# Minibinder variants against holo-[acyl-carrier-protein] synthase

The target is holo-[acyl-carrier-protein] synthase from Clostridiaceae.

Target sequence: MIYGMGCDIAQVSRIEKVFEKPAHLSRCFTPRECAYLLGHPQRIAGAFAAKEAFAKALGTGFRGFTLLDVEVLRDEWGRPFITADSLRKVLTLANICDSLRVLLSISHEKEYAVATCILERAHSH

Starting binder: NDLDRIAEEFKEEAKKKGLSVSAEPLSENRILIRIFNKKGKVVMAFEAIKVGSELIYIILLPQ

A model of the two together, with the target as the first chain:
């Protein structure tokens, strides 16, 4: 059963300007995320879009938690995922009791990045 | 359906940013999405693909 869904479109040049200082990047992205993102505006735009899509899919926006609280990493096949620890923390901070599975997609090109997030209830079949 | 919901979400997000979106069904489980700038140029094109009953993937198309 789908709990929620959301998407975002991020303009790479705007994201590059927002995060031009490394200190600004580290306020919104964990050290592990920064290792993948630093110096790569398209990647930053994709990760930002993914976090925005997730907050929209929750239905809360960033209420009770921040961008830094949501950790998006890549698995060995390069697929984006939200880490289990950060998901648990965010659901607690947002007062969401549901057990949720997160399905992320991120794509980016030179000018734009897009992301989708689908949240499924764990009891959904 | 879930692909129609994804297409509508992209249309709304694009509108907020001064962009427009076309969504063309290619099949029951595939929809082509193009994003256009103010000048009408395609700036991004991708397919949203439903795999199984609940999974949706985005595949970037070359220009």
């Amino acid at each position: 059963m789908i709990y929620g869904m959301g998407c975002d479109i991020a303009q790479v040049s705007r994201i590059e300007k927002v995060f031009e200082k490394p200190a600004h990047l580290s306020r919104c992205f964990t050290p592990r995320e920064c290792a993948y993102l630093l110096g790569h505006p398209q990647r930053i735009a994709g990760a930002f879009a993914a976090k925005e899509a997730f907050a929209k899919a929750l239905g809360t926006g960033f209420r009770g938690f921040t961008l830094l609280d949501v950790e998006v990493l890549r698995d060995e096949w390069g697929r984006p995922f939200i880490t289990a620890d950060s998901l648990r923390k965010v659901l607690t901070l947002a007062n969401i009791c549901d057990s949720l599975r997160v399905l992320l997609s991120i794509s980016h090109e030179k000018e734009y990045a897009v992301a989708t997030c689908i949240l499924e209830r764990a009891h959904s079949h | 359906n879930d692909l129609d919901r994804i297409a509508e979400e992209f249309k709304e997000e694009a509108k907020k940013k001064g962009l427009s979106v076309s969504a063309e069904p290619l099949s029951e489980n595939r929809i082509l999405i193009r994003i256009f700038n103010k000048k009408g140029k395609v700036v991004m094109a991708f397919e949203a693909i439903k795999v199984g009953s609940e999974l949706i993937y985005i595949i970037l198309l070359p220009q």

All structures and binding outcomes below come from computational prediction rather than measurement.

## 1. Met44Gln/Leu60Glu

Predicted binding after Met44Gln/Leu60Glu falls below that of the starting design, the initial template. Binder Met44 originally rests against target Ser107, His108, Tyr112 and Val114, and binder Leu60 against target Glu109. Polar replacements may disrupt this packing, but the variant cannot be reliably positioned.

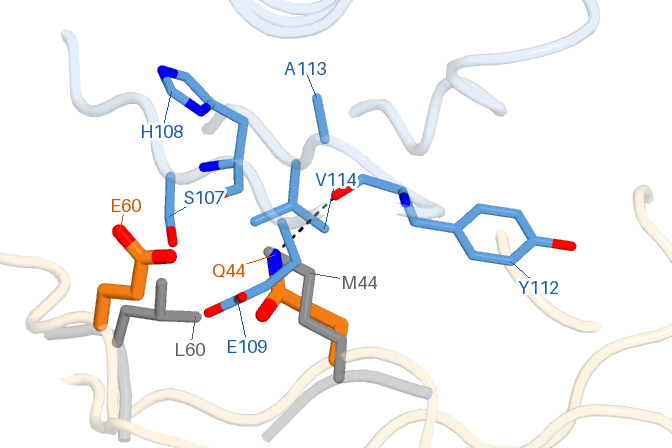
Met44Gln/Leu60Glu near target Ser107, Glu109, Tyr112 and Val114, with old side chains gray, new ones orange and target residues blue. Dashes in these pictures mark polar contacts in a single prediction; the text goes by what most predictions agree on, which may be fewer bonds.

## 2. Arg5Lys/Glu13Pro/Ile58Met

Under Arg5Lys/Glu13Pro/Ile58Met, the modelled interaction is strongly disfavoured. In the template, Arg5 contacts target Met5, Glu13 forms a salt bridge with target Lys56, and Ile58 meets target Ser105 and Thr116. Proline removes that charge and probably distorts the first helix, although the variant's placement is too uncertain to tell.

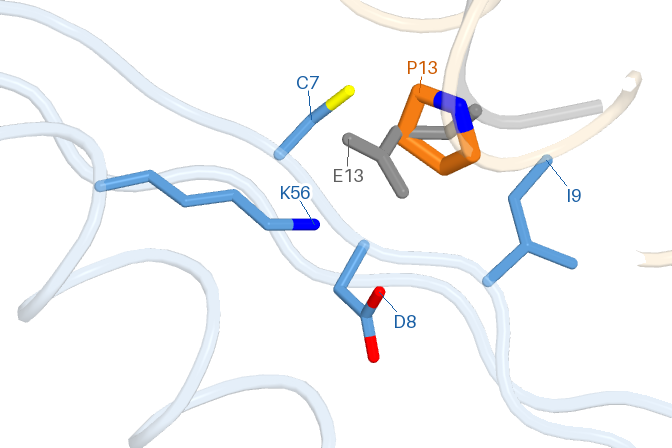
Glu13Pro, superimposed on the template's pose, near target Cys7, Asp8, Ile9 and Lys56.

## 3. Val51Glu/Tyr57Asp/Ile59Lys

Predictions for Val51Glu/Tyr57Asp/Ile59Lys suggest better binding, and it becomes the template. Binder positions 51 and 59 make no consistent target contact before or after, and position 57 only grazes target Ser105. Binder Ile58 newly reaches target Val114, but the contacts do little to explain the gain.

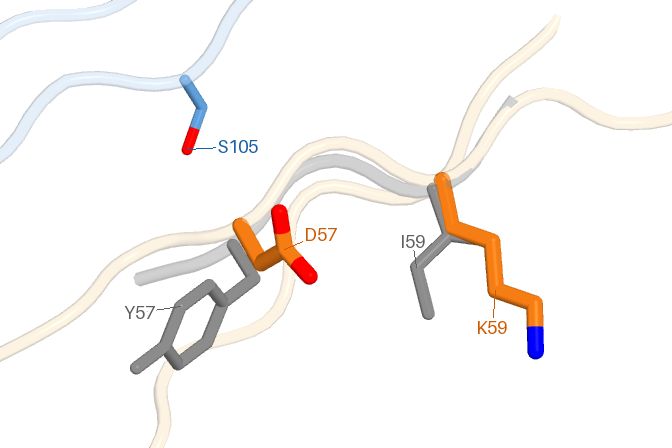
Tyr57Asp and Ile59Lys with target Ser105.

## 4. Met44His/Leu60Val

Of the template and Met44His/Leu60Val, the better predicted binder is the template, by far. On the third strand, His44 hydrogen-bonds to target Ser107 but gives up methionine's packing against target Tyr112. Val60 touches target Ser107 instead of Glu109, and binder Leu55 loses target Leu103. The new bond apparently cannot offset the lost packing.

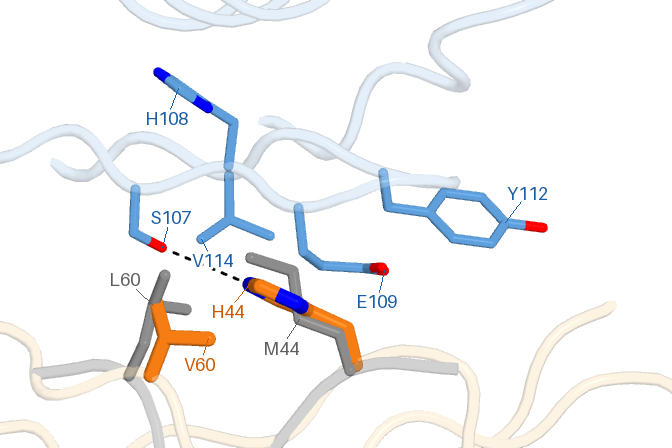
Met44His/Leu60Val beside target Ser107, Glu109, Tyr112 and Val114.

## 5. Glu54Gly/Ile56Glu

Computed binding moves upward after Glu54Gly/Ile56Glu, which is carried forward. Gly54 removes a negative charge near target Glu120, plausibly relieving repulsion. Glu56 exchanges isoleucine's backbone hydrogen bond to target Ser105 and packing on target Ile118 for a salt bridge with target Arg101. Either electrostatic change could contribute.

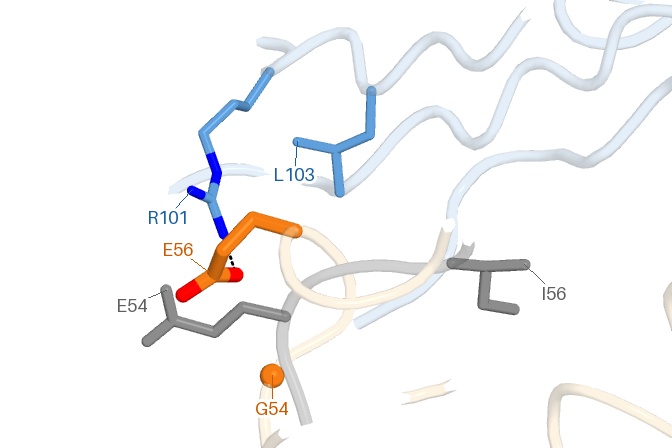
Glu54Gly/Ile56Glu near target Arg101 and Leu103, with the previous binder superimposed on the new pose.

## 6. Met44Asn/Ile58His

With Met44Asn/Ile58His, interaction is expected to be heavily disfavoured. Asn44 hydrogen-bonds to target Ser107 and the Tyr112 backbone, but lacks methionine's packing on His108 and Tyr112. His58 bonds to target Ser105, which isoleucine only brushed. Polar bonds may be poor substitutes for nonpolar contact here.

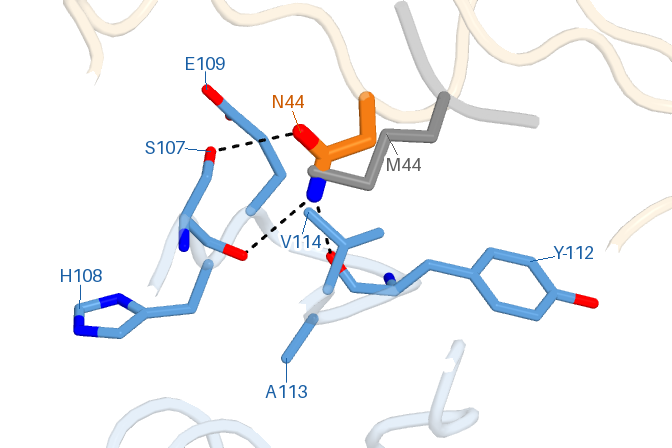
Met44Asn beside target Ser107, His108, Tyr112 and Val114.

## 7. Ala14Glu/Leu60Val

Modelling Ala14Glu/Leu60Val suggests much poorer binding, with no dependable placement. In the current template, Leu60 makes a backbone hydrogen bond to target Ser105 and lies against Val114, Ala115 and Thr116. Valine may be too short there, while Glu14 introduces charge where alanine skims nonpolar target Ile9.

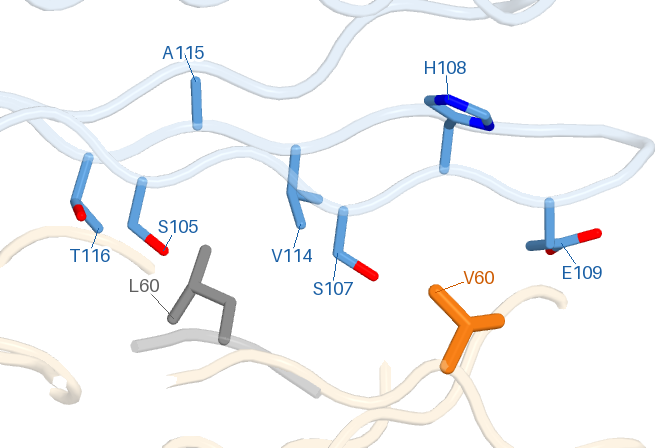
Leu60Val, superimposed on the template's pose, near target Ser105, Val114, Ala115 and Thr116.

## 8. Glu13Leu/Val43Thr/Met44Glu

Between the template and Glu13Leu/Val43Thr/Met44Glu, predictions strongly prefer the template. Leu13 forfeits the salt bridge to target Lys56, and Thr43 retains little of valine's contact with target Tyr112. Glu44 gains hydrogen bonds to the target backbone, but leaves target Val114 and approaches the like charge of Glu109, a probable cost.

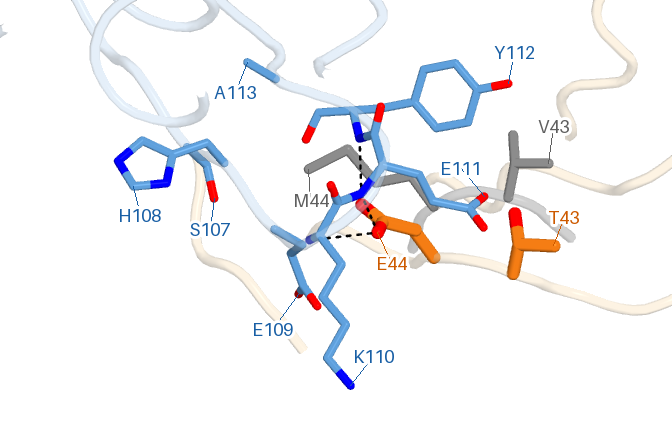
Val43Thr and Met44Glu beside target Glu109, Lys110, Glu111 and Tyr112.

## 9. Ile6Phe/Lys41Tyr/Val43Thr

Predicted binding drops sharply after Ile6Phe/Lys41Tyr/Val43Thr. Phe6 contacts target Thr116 instead of Met5, which binder Arg5 and Glu9 also lose. Thr43 keeps target Tyr112 and hydrogen-bonds to Glu111, while binder position 41 stays off the interface. The bulkier Phe6 may shift the helix away from target Met5.

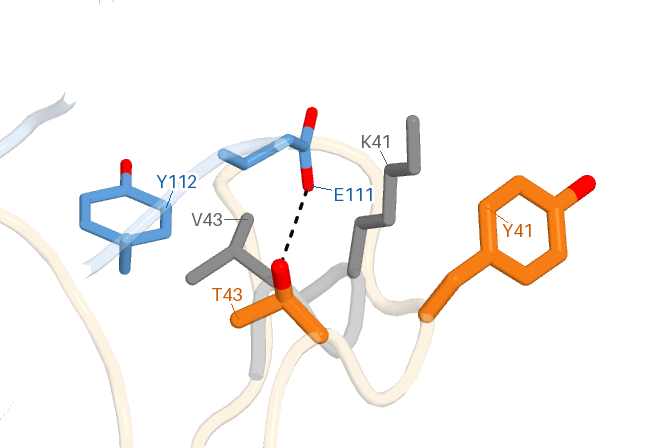
Lys41Tyr and Val43Thr with target Glu111 and Tyr112.

## 10. Ala7Asp/Phe10Ile/Glu56Asn

Under Ala7Asp/Phe10Ile/Glu56Asn, the computed interaction is greatly disfavoured. Binder Phe10 spans target Cys7, Ile9, Val114 and Thr116, whereas isoleucine reaches only Cys7. Neutral Asn56 loses the salt bridge to target Arg101, and binder position 7 has no lasting contact either way. Reduced packing and lost charge pairing probably both matter.

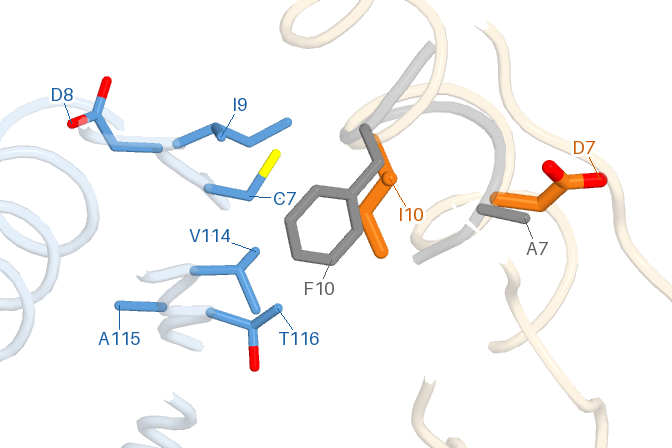
Ala7Asp and Phe10Ile with target Cys7, Ile9, Val114 and Thr116.

## 11. Glu9Phe/Glu56Ile

Modelling Glu9Phe/Glu56Ile suggests improved binding, making it the template. Phe9 loses glutamate's contact with target Cys7 but offers target Met5 an aromatic partner. The restored Ile56 trades the Arg101 salt bridge for packing on target Ile118 and a backbone hydrogen bond to Thr116. Binder Ser53 also bonds to target Arg101 through the backbone, suggesting favourable strand pairing. Neither edit is tested alone.

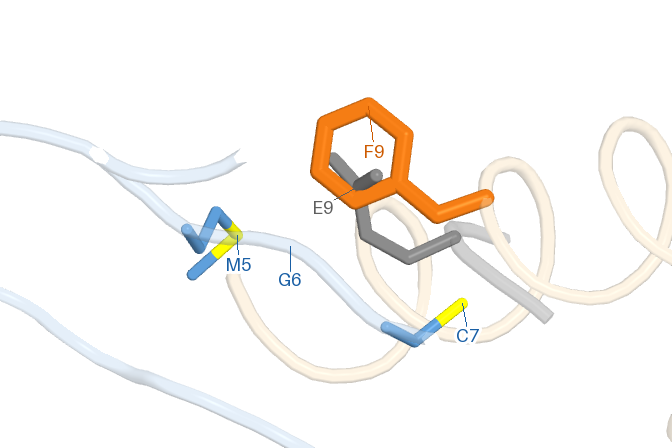
Glu9Phe beside target Met5, Gly6 and Cys7.

## 12. Phe10Leu/Glu13Ala/Leu19Met

Of the template and Phe10Leu/Glu13Ala/Leu19Met, the template is expected to bind better. Leu10 keeps target Cys7 and Ile9 but misses Val114 and Thr116. Ala13 cannot pair with target Lys56, while Met19 preserves leucine's contact with target Tyr112. The smaller helix residues are the likelier cause.

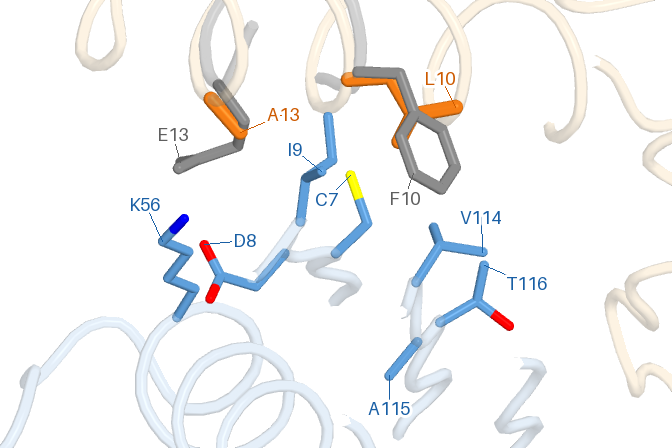
Phe10Leu and Glu13Ala near target Cys7, Ile9, Lys56 and Val114.

## 13. Phe10Gln/Ala14Ser

Modelled binding moves steeply downward after Phe10Gln/Ala14Ser. Of phenylalanine's partners, Gln10 retains only target Cys7, while Ser14 grazes target Ile9 as alanine does. A flexible amide seems ill suited to this largely nonpolar patch.

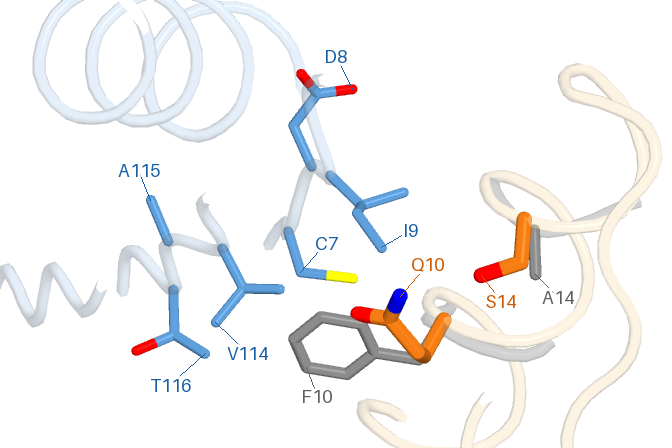
Phe10Gln/Ala14Ser near target Cys7, Ile9, Val114 and Thr116.

## 14. Phe9Asn/Phe10Tyr

With Phe9Asn/Phe10Tyr, interaction is predicted to be disfavoured. Tyr10 preserves most of phenylalanine's packing and hydrogen-bonds to target Thr116 and the Ala115 backbone. Asn9, however, scarcely reaches target Met5, and the backbone bonds of binder Ser53 and Ile56 disappear. These losses may outweigh any benefit from the hydroxyl.

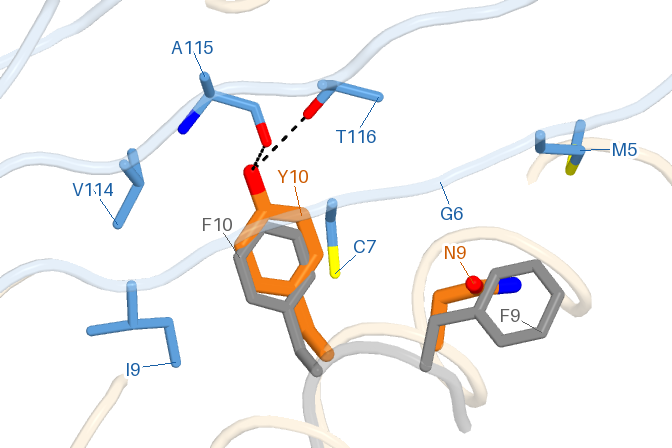
Phe9Asn/Phe10Tyr beside target Met5, Cys7, Ala115 and Thr116.

## 15. Lys17Asn/Ile56Ser

Predictions for Lys17Asn/Ile56Ser suggest far weaker binding. Binder Lys17 forms a salt bridge with target Asp8 and hydrogen-bonds to the Ile9 backbone, and the shorter, neutral asparagine does neither. Ser56 loses target Thr116 and Ile118. Both helix and strand therefore appear less well anchored.

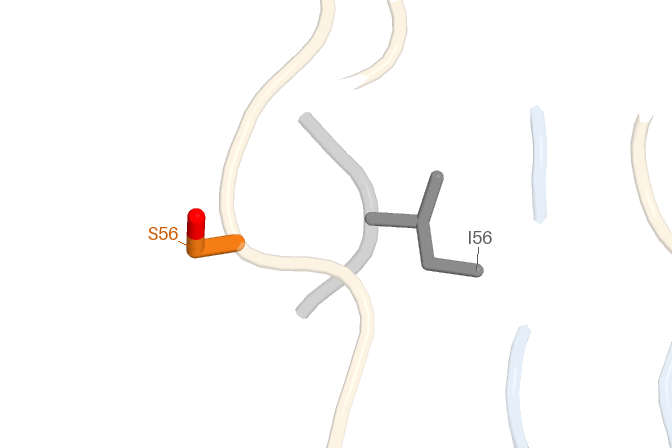
Ile56Ser, with the previous binder superimposed on the new pose and no target residue near enough to show.

## 16. Arg5Lys/Ile56Asn

Between the template and Arg5Lys/Ile56Asn, the template is by far the better modelled binder. Lys5 keeps arginine's charge but not its contact with target Met5. Asn56 only skims target Ile118, and the backbone bonds from binder positions 53 and 56 vanish, consistent with a loosened strand.

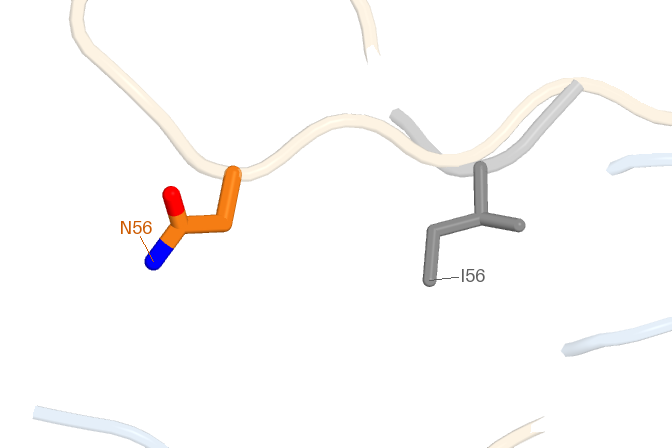
Ile56Asn, with the previous binder superimposed on the new pose and no target residue within drawing range.

## 17. Leu19Met/Leu55Tyr

Expected binding falls substantially after Leu19Met/Leu55Tyr. Met19 again preserves contact with target Tyr112. Tyr55 leaves leucine's partner, target Leu103, reaches Arg79 and Ser105, and hydrogen-bonds to the Leu104 backbone. Binder Asp57 loses its bond to target Ser105, so the larger ring may displace the strand.

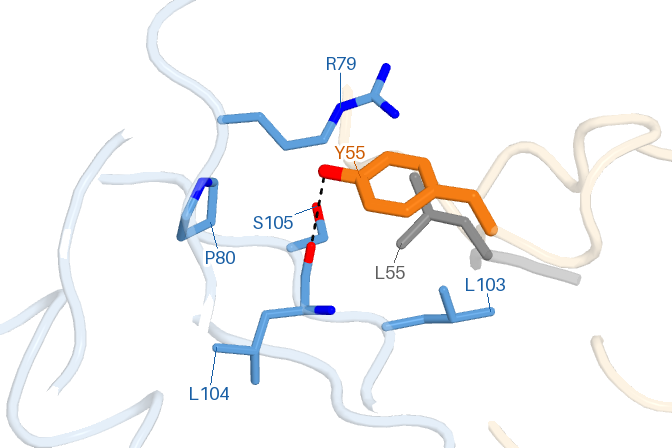
Leu55Tyr among target Arg79, Leu103, Leu104 and Ser105.

## Final design and target preferences

Variant 11 is the best design, with a confidently modelled interface and far better predicted binding than the start. It carries Glu9Phe/Val51Glu/Glu54Gly/Tyr57Asp/Ile59Lys, with position 56 returned to isoleucine.

Final binder: NDLDRIAEFFKEEAKKKGLSVSAEPLSENRILIRIFNKKGKVVMAFEAIKEGSGLIDIKLLPQ

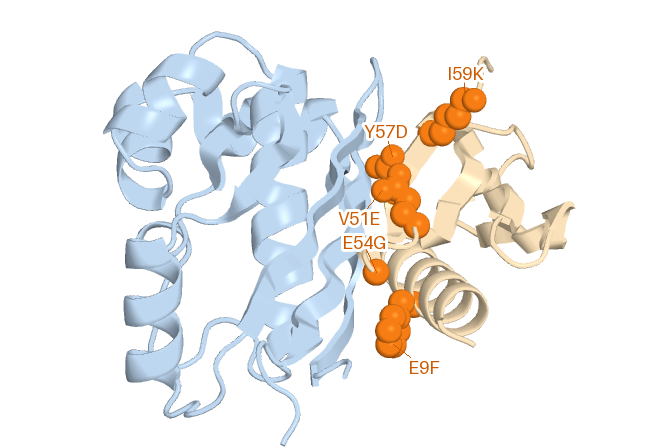
The final complex, with the target pale blue, the binder pale orange and side chains that differ from the start as orange spheres.

Because every variant combines edits, preferences at single positions are inferences. On the binder's first helix, predictions favour Phe10 across target Cys7, Ile9, Val114 and Thr116, with Arg5, Ile6 and Phe9 around target Met5. They also favour complementary charges, with Glu13 facing target Lys56 and Lys17 facing target Asp8.

On the binder's strands, they favour nonpolar Val43 and Met44 against target Tyr112, with Met44 also covering Val114. Aliphatic Leu55, Ile56, Ile58 and Leu60 line the target's sheet, where binder positions 56 and 58 add backbone hydrogen bonds. Glutamate at 56 is also tolerated when paired with target Arg101.

Predictions disfavour variants with smaller residues at binder position 10, polar residues at 44, serine or asparagine at 56, valine at 60, or a broken helix salt bridge. An acidic residue beside target Glu120 may also be best avoided. Overall, they favour preserving nonpolar packing and charge pairs over exchanging them for extra side-chain hydrogen bonds.